The starting design is a 125-residue nanobody (VHH) that has no well-defined resting place on its target, a methylated-DNA-[protein]-cysteine S-methyltransferase DNA binding domain-containing protein from the Terrabacteria group. All structures and effects described here come from computer models, and none has been checked at the bench.

Target sequence: MNGTFHSVYEIVARIPEGKVATYGQIAQMLGKPRGARLVGWAMRAAPEHLDLPCHRVINRLGEMAPDYVFGGAHIQRALLEGEGVTFDRHGRVNMERHRWIG

Starting nanobody: EVQLLESGGGLVQPGGSLRLSCAASGRTFSIKAMGWFRQAPGKGREFVATIIDKKDRKYYGDSVKGRFTISRDNSKNTAYLQMNSLRAEDTAVYYCAAATERRTLLFRESRYDYWGQGTQVTVSS

A model of the two together, with the target as the first chain:
Amino acid sequence: MNGTFHSVYEIVARIPEGKVATYGQIAQMLGKPRGARLVGWAMRAAPEHLDLPCHRVINRLGEMAPDYVFGGAHIQRALLEGEGVTFDRHGRVNMERHRWIG
Amino acid sequence: EVQLLESGGGLVQPGGSLRLSCAASGRTFSIKAMGWFRQAPGKGREFVATIIDKKDRKYYGDSVKGRFTISRDNSKNTAYLQMNSLRAEDTAVYYCAAATERRTLLFRESRYDYWGQGTQVTVSS
């Protein structure tokens, strides 16, 4: 499990500014297509010193993480908007434009 | 080394305004972001706002968005926090912070390398 967490962190660290990836996308890149929940657990356990761009990881619908993860849902969105990420009228990331292709 | 000095705190009535200043000195060319945090009695530090170098990208905590505006004057190496529509719950010691490396998640206090000593803001009728 810890080796898998390390692999999650390596992938997340590569997500470019202005792009996003889904939990399921990261799981697929690890060869674990059902592992979206495992990716979520790894993100919660991420060592602070790695300075991972955790805000760039979103669910498959383009929605923000639960409010408490970033001190409020608005904080994650604000971070992404500052990187040039755009949102539709329902508050979901414009995935066609911003999804990282890896 | 960077030194940060806050000023502009004080006593103000609810609905009033204050402008905080954070003057940076020392190796100010190395500053990549400047931010404000606050600490109310008996609470941990709360993220208020940050402004990032060059692009002047600005981020605000939920409790202050729409009421507070962060800005800076690079010629004076000074960041400002304009606080409008103040409420009793804004009462806190306000701390300025500076990051000297490019970092993500600037709402976290751990991302900042240098801190001022704080300035008291009291909102009371």
């Amino acid at each position: 499990m810890n080796g898998t967490f390390h692999s999650v962190y390596e992938i997340v660290a590569r997500i470019p500014e202005g792009k996003v990836a889904t939990y399921g996308q990261i799981a697929q890149m690890l060869g674990k297509p059902r592992g979206a929940r495992l990716v979520g657990w790894a993100m919660r356990a991420a060592p602070e010193h790695l300075d991972l761009p955790c805000h760039r990881v979103i669910n498959r619908l383009g929605e923000m993480a639960p409010d408490y993860v970033f001190g409020g849902a608005h904080i994650q969105r604000a971070l992404l908007e500052g990187e040039g990420v755009t949102f539709d009228r329902h508050g979901r990331v414009n995935m066609e434009r911003h999804r990282w292709i890896g | 080394e960077v030194q940060l000095l806050e000023s502009g705190g004080g006593l103000v009535q609810p609905g009033g305004s204050l402008r905080l200043s954070c003057a940076a000195s020392g190796r100010t060319f190395s500053i990549k972001a400047m931010g404000w945090f606050r600490q109310a009695p008996g609470k941990g530090r709360e993220f208020v706002a940050t402004i990032i170098d060059k692009k002047d990208r600005k981020y605000y905590g939920d409790s202050v968005k729409g009421r507070f505006t962060i800005s800076r004057d690079n010629s004076k190496n000074t960041a400002y926090l304009q606080m409008n529509s103040l409420r009793a719950e804004d009462t806190a010691v306000y701390y300025c912070a500076a990051a000297t490396e490019r970092r993500t998640l600037l709402f976290r206090e751990s991302r900042y390398d240098y801190w001022g000593q704080g300035t008291q803001v009291t909102v009371s009728s």

Residues are numbered sequentially along each chain, without an antibody numbering scheme. Every change is in the nanobody, and each variant is made from and compared with the incumbent, the best design up to that point.

Y59F in CDR2, together with R103I in CDR3, is predicted to diminish binding. The first change removes a hydroxyl, and the second trades a positive charge for a branched hydrocarbon. The nanobody cannot be placed reliably before or after, so there are no contacts to explain the decline, and the starting design stays.

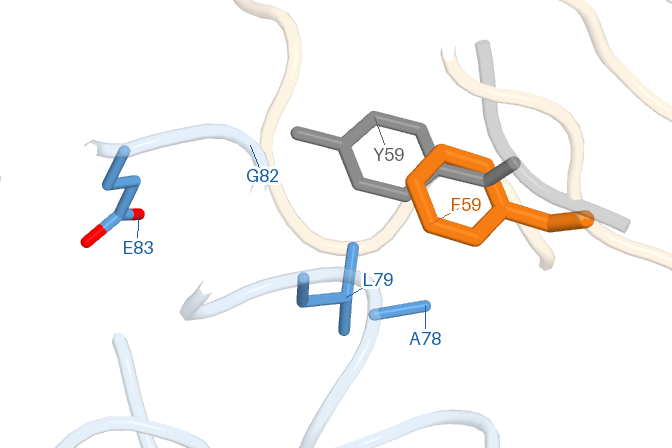
Y59F near target Ala78, Leu79 and Gly82, with the old side chain in gray, the new one in orange and target residues in blue. Here and below, any dashes link polar atoms that lie close in one sampled model; the text follows the consensus of the predictions, so the two can differ.

T104N, in CDR3, is predicted to boost binding. With threonine here the nanobody has no settled position, but with asparagine it docks. Asn104 hydrogen-bonds to target Asp51, using both its own backbone and that of Asp51, and lies against Leu52, Pro53 and His55. Its small, neutral amide can both donate and accept hydrogen bonds, which plausibly suits the exposed backbone of this target loop.

In the docked complex, the nanobody's Arg57 and Arg102 form salt bridges with target Glu17, while its Tyr59 and Phe107 cover a largely hydrophobic patch around target Leu79. This variant becomes the incumbent.

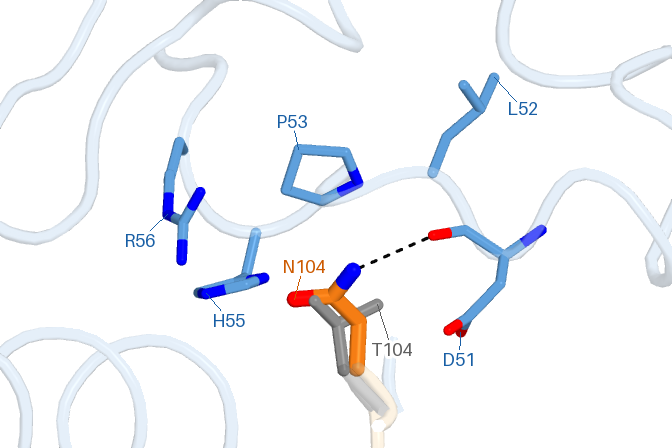
T104N beside target Asp51, Leu52, Pro53 and His55.

With N104R, predicted binding is much weaker. The asparagine's hold on target Asp51 and its neighbors is gone, and the nanobody no longer docks convincingly. Arginine might look like a natural partner for an aspartate, but it is probably too long for a place where a short side chain sits close to the target's backbone.

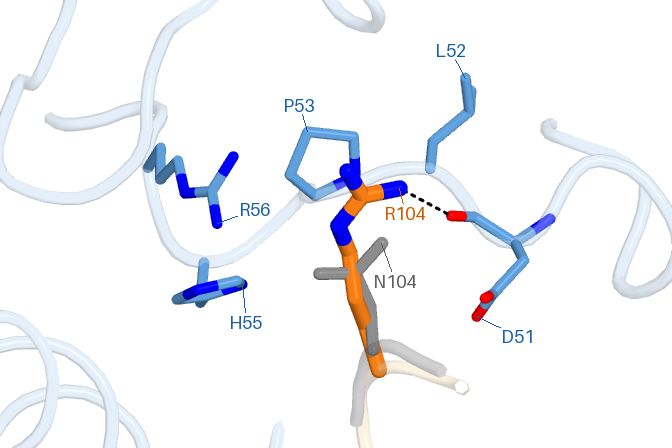
N104R with target Asp51, Leu52, Pro53, His55 and Arg56.

The pair R57F and N104D scores far below the incumbent. In CDR2, Arg57 pairs with target Glu17 and hydrogen-bonds to the backbone of Gly82, and phenylalanine can do neither. Aspartate at 104 keeps the shape of asparagine but replaces a hydrogen-bond donor with a negative charge next to target Asp51. Either change could account for the loss of a defined binding position.

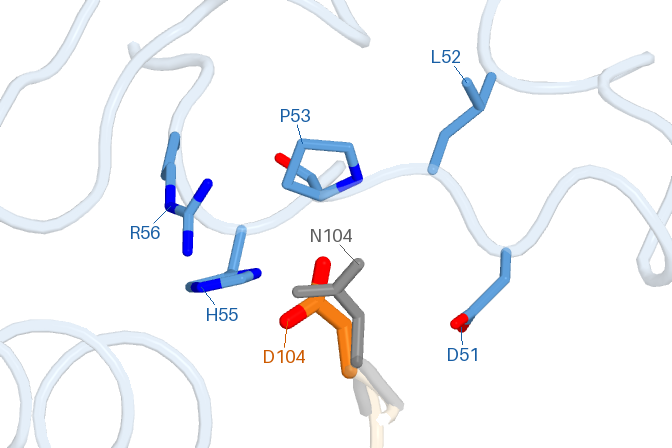
N104D near target Asp51, Leu52 and His55, with the variant laid onto the earlier design's pose.

Combining K58T in CDR2 with R102G in CDR3 is predicted to diminish binding, and the docking becomes uncertain. Lys58 has no lasting contact with the target, whereas Arg102 forms a salt bridge with target Glu17. Glycine gives up that bridge and makes the loop more flexible, so it is the likelier cause, although the changes are not separated here.

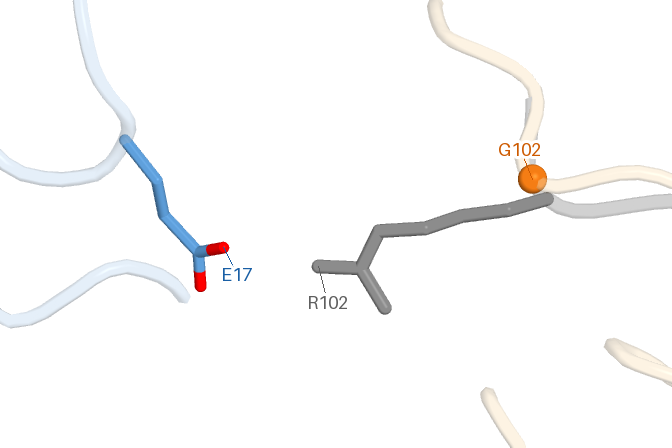
R102G and target Glu17.

A variant carrying R57T and N104S is predicted to bind worse. It still docks, though in a shifted position. Ser104 hydrogen-bonds to target Asp51 and the backbone of Leu52 but lacks the asparagine's packing against Pro53 and His55. Thr57 only grazes target Ala78 and Gly82, and the nanobody's Lys54 now pairs with Glu17. Its Leu105 also comes away from target His55, and its Phe107 from Leu79. A small polar residue at 104 can apparently keep the loop attached, but the rearranged interface seems a poorer fit overall.

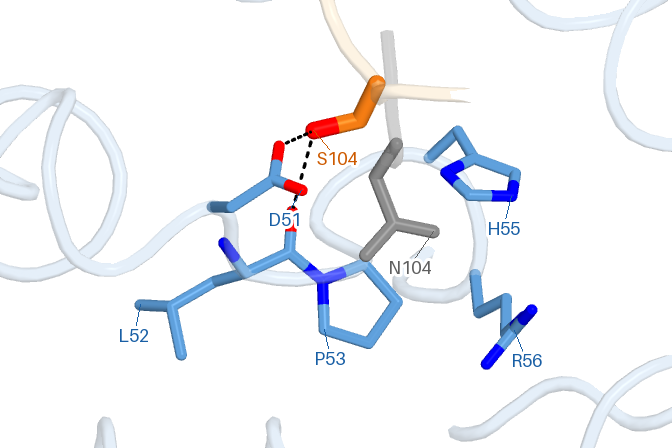
N104S alongside target Asp51, Leu52, Pro53 and His55.

Predicted binding is far weaker with Y59Q and N104Y, and no clear binding position remains. In the incumbent, Tyr59 rests on target Ala78, Leu79 and Gly82, a helical surface that a flexible, polar glutamine would be expected to cover less well. Tyrosine at 104 brings a large ring to the spot where arginine also fares badly, so crowding may contribute.

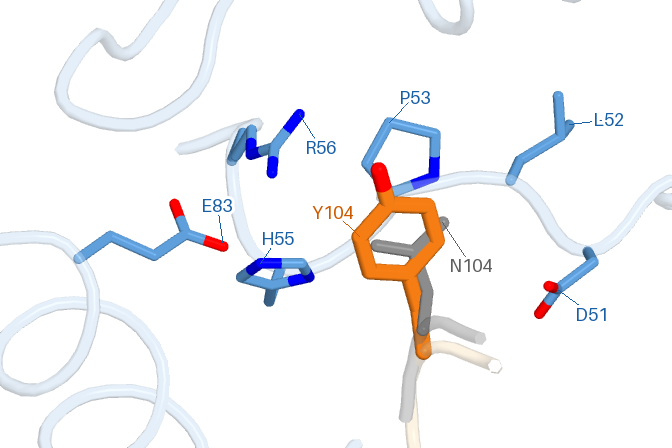
N104Y among target Asp51, Leu52, Pro53, His55 and Arg56.

F107D, a single change in CDR3, is predicted to diminish binding sharply. Phe107 nestles against target Phe70, Ile75 and Leu79, whereas the aspartate variant cannot be placed with any certainty. The likely reason is that a ring well matched to these hydrophobic side chains gives way to a charge that is costly to remove from water.

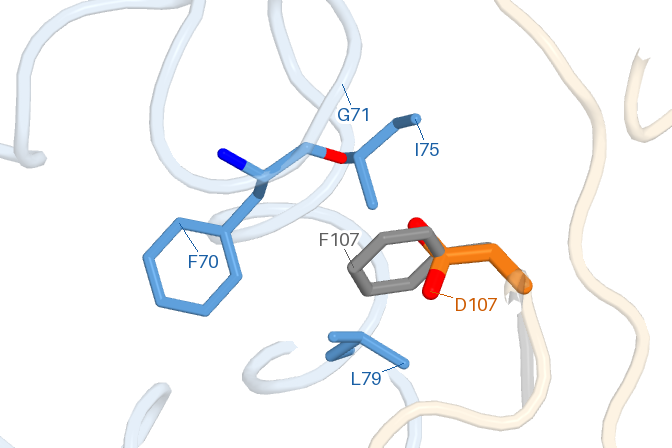
F107D facing target Phe70, Ile75 and Leu79, with the variant laid onto the earlier design's pose.

N104D paired with F107L scores far below the incumbent and also leaves the docking unresolved. Aspartate again puts a negative charge beside target Asp51. Leucine keeps position 107 hydrophobic but offers less surface to target Phe70, Ile75 and Leu79. Because the changes come together, this variant does not show whether leucine alone would be tolerated.

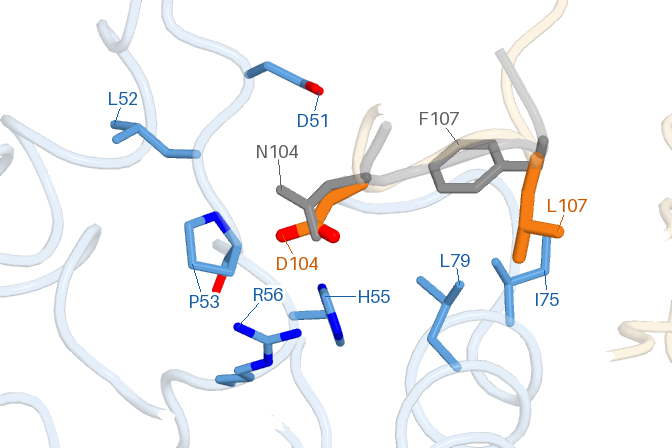
N104D and F107L with target Asp51, His55, Ile75 and Leu79.

F107W is predicted to bind worse, though the drop is smaller than with aspartate. The phenylalanine's contacts with target Phe70, Ile75 and Leu79 give way to an uncertain placement. Tryptophan is still aromatic but bulkier, which suggests that this patch selects for size and shape as well as hydrophobicity. The incumbent still differs from the start only by T104N.

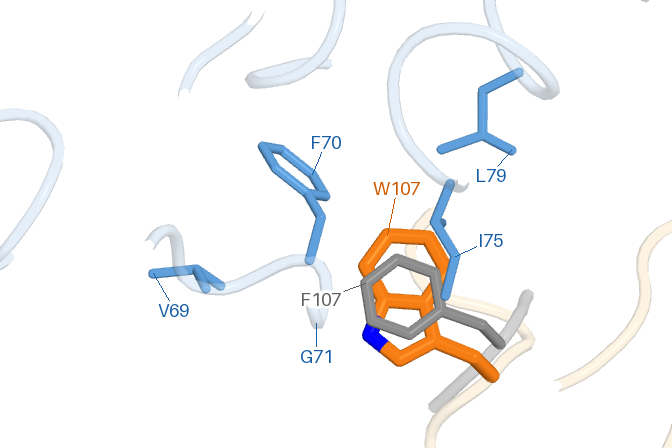
F107W next to target Val69, Phe70, Ile75 and Leu79.

The neighboring CDR3 changes L105Q and L106I are predicted to boost binding. Leu105 lies against target His55 and Phe70, while Gln105 instead rests on Asp51, bonds to it through its own backbone, and hydrogen-bonds to the backbone of Leu52. Leu106 makes no consistent contact, but Ile106 reaches target Leu79.

Other nanobody residues adjust. Asn104 adds packing on target Asp51, Arg108 settles against Glu48, and Arg111 swaps its salt bridge with Glu48 for a hydrogen bond to that residue's backbone. Phe107 loses touch with target Leu79, and Tyr59 with Gly82. The gain may come from matching a polar residue to the Asp51 loop and a hydrophobic one to Leu79, but neither change can be credited alone. Both are carried forward in the new incumbent.

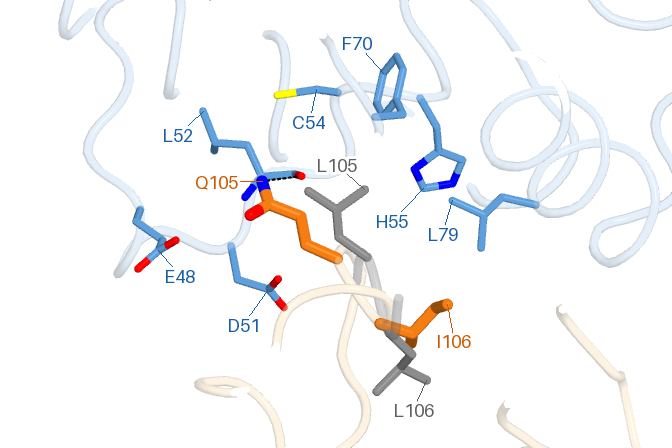
L105Q and L106I with target Asp51, Leu52, His55, Phe70 and Leu79.

With Y59H and R111Y, predicted binding is much weaker, and the nanobody loses its defined position. Arg111, in CDR3, forms a salt bridge with target Asp51 and hydrogen-bonds to the backbone of Glu48. Tyrosine cannot supply the positive charge that seems to suit this acidic surface. Histidine at 59 is also smaller and more polar than the tyrosine covering target Ala78 and Leu79, so both changes may play a part.

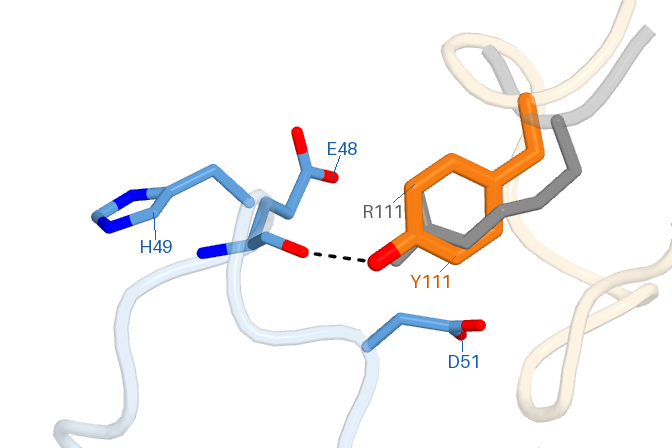
R111Y near target Glu48, His49 and Asp51.

R102L on its own is predicted to bind far worse. It removes the salt bridge from Arg102 to target Glu17, and the model no longer settles on a docked complex. Together with the earlier glycine variant, this suggests that the position needs the charge and reach of arginine, for which hydrophobic bulk is no substitute.

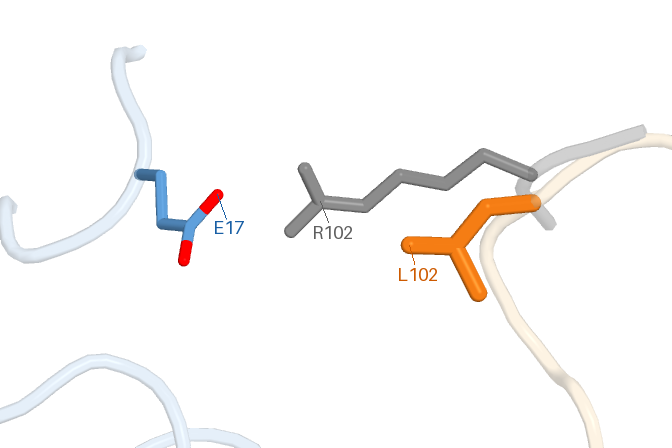
R102L and target Glu17, with the variant laid onto the earlier design's pose.

R57N with Q105Y scores far below the incumbent, although the variant still docks. Asn57 merely brushes target Gly82 and has no bridge to Glu17. Tyr105 packs against target Cys54 and Phe70 and hydrogen-bonds to the backbone of Leu52 and Cys54, but gives up the glutamine's contacts with Asp51. The nanobody's Ser110 gains a hydrogen bond to target Glu48, while its Arg102 lets go of Glu17. The new contacts apparently do not make up for the looser hold on Glu17 and Asp51.

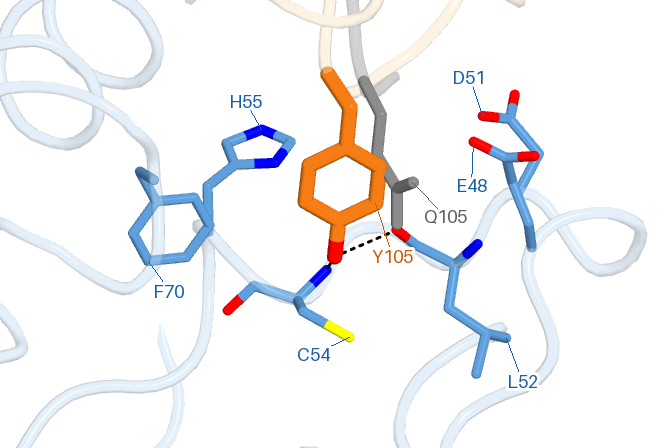
Q105Y among target Asp51, Leu52, Cys54 and Phe70.

Together, R57N and R102A are predicted to diminish binding greatly. Asn57 keeps a hydrogen bond to the backbone of target Gly82, but Ala102 has no stable contact, and neither can form the arginines' salt bridges with Glu17. The nanobody's Gln105 also slips off target Asp51, while its Tyr60 gains a backbone hydrogen bond to His74. Losing the charge pairing at Glu17 seems to unsettle other parts of the interface too.

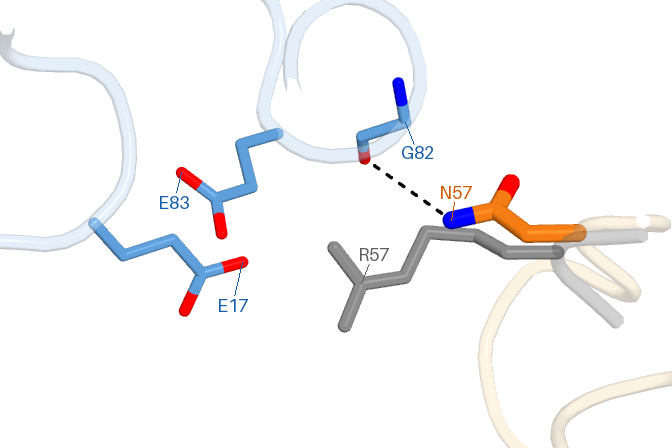
R57N with target Glu17, Gly82 and Glu83.

Predicted binding is much stronger with I52R in CDR2 and E109P in CDR3. Ile52 has no regular contact with the target, and Arg52 only skims target Leu79. Position 109 makes no lasting contact as either glutamate or proline, so direct contacts do not explain the gain. Proline may stiffen CDR3 in a useful shape, and both changes make the nanobody more positive toward an acidic site, but these are conjectures. Both changes are kept.

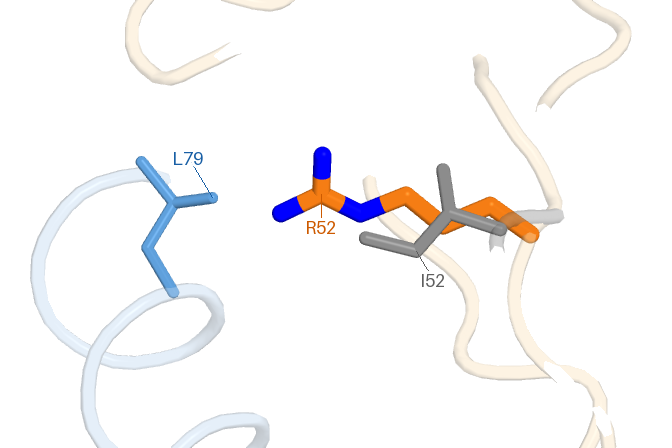
I52R near target Leu79.

This last variant is the best design overall. It carries I52R, T104N, L105Q, L106I and E109P, is predicted to bind far better than the start, and has a well-defined modelled interface.

Final nanobody: EVQLLESGGGLVQPGGSLRLSCAASGRTFSIKAMGWFRQAPGKGREFVATIRDKKDRKYYGDSVKGRFTISRDNSKNTAYLQMNSLRAEDTAVYYCAAATERRNQIFRPSRYDYWGQGTQVTVSS

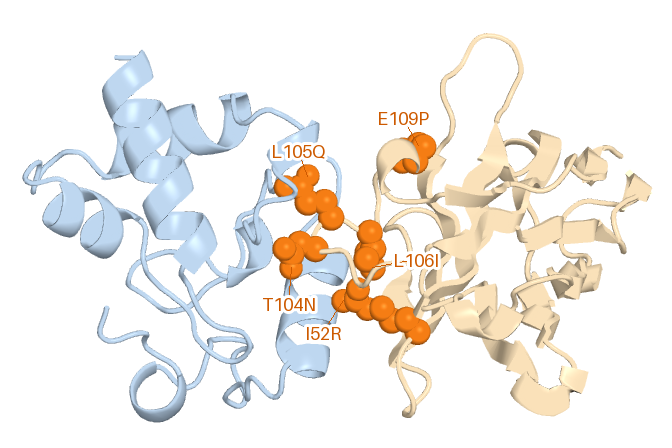
The final complex, with the target in pale blue, the nanobody in pale orange and the side chains that differ from the start as orange spheres.

Against this target, the predictions favor a CDR3 that grips the loop around target Asp51 with neutral hydrogen-bonding residues. Asparagine is the best residue tried at nanobody position 104, and Gln105 extends its hold. Positive charges suit the surrounding acidic residues, with nanobody Arg102 pairing with target Glu17, Arg108 with Glu48, and Arg111 with Asp51. The nanobody's Arg57 also looks worth keeping, although it is never changed alone and in the final model only packs on target Gly82.

The neighboring hydrophobic surface favors well-fitted nonpolar side chains. Nanobody Phe107 covers target Val69, Phe70, Gly71 and Ile75, Ile106 meets Leu79, and Tyr59 rests on Ala78 and Leu79. From the framework, Phe47 adds contact with target Ile75, and Asp62 and Lys65 with His74. Arg52 and Pro109 are favored as a pair, despite having little direct contact.

The predictions argue against removing the charge at nanobody position 102, placing a long or bulky residue at 104, and replacing Phe107 with a charged residue or a larger ring. Aspartate at 104 and substitutions of Tyr59 or Arg111 also look unfavorable, though that evidence comes only from paired changes.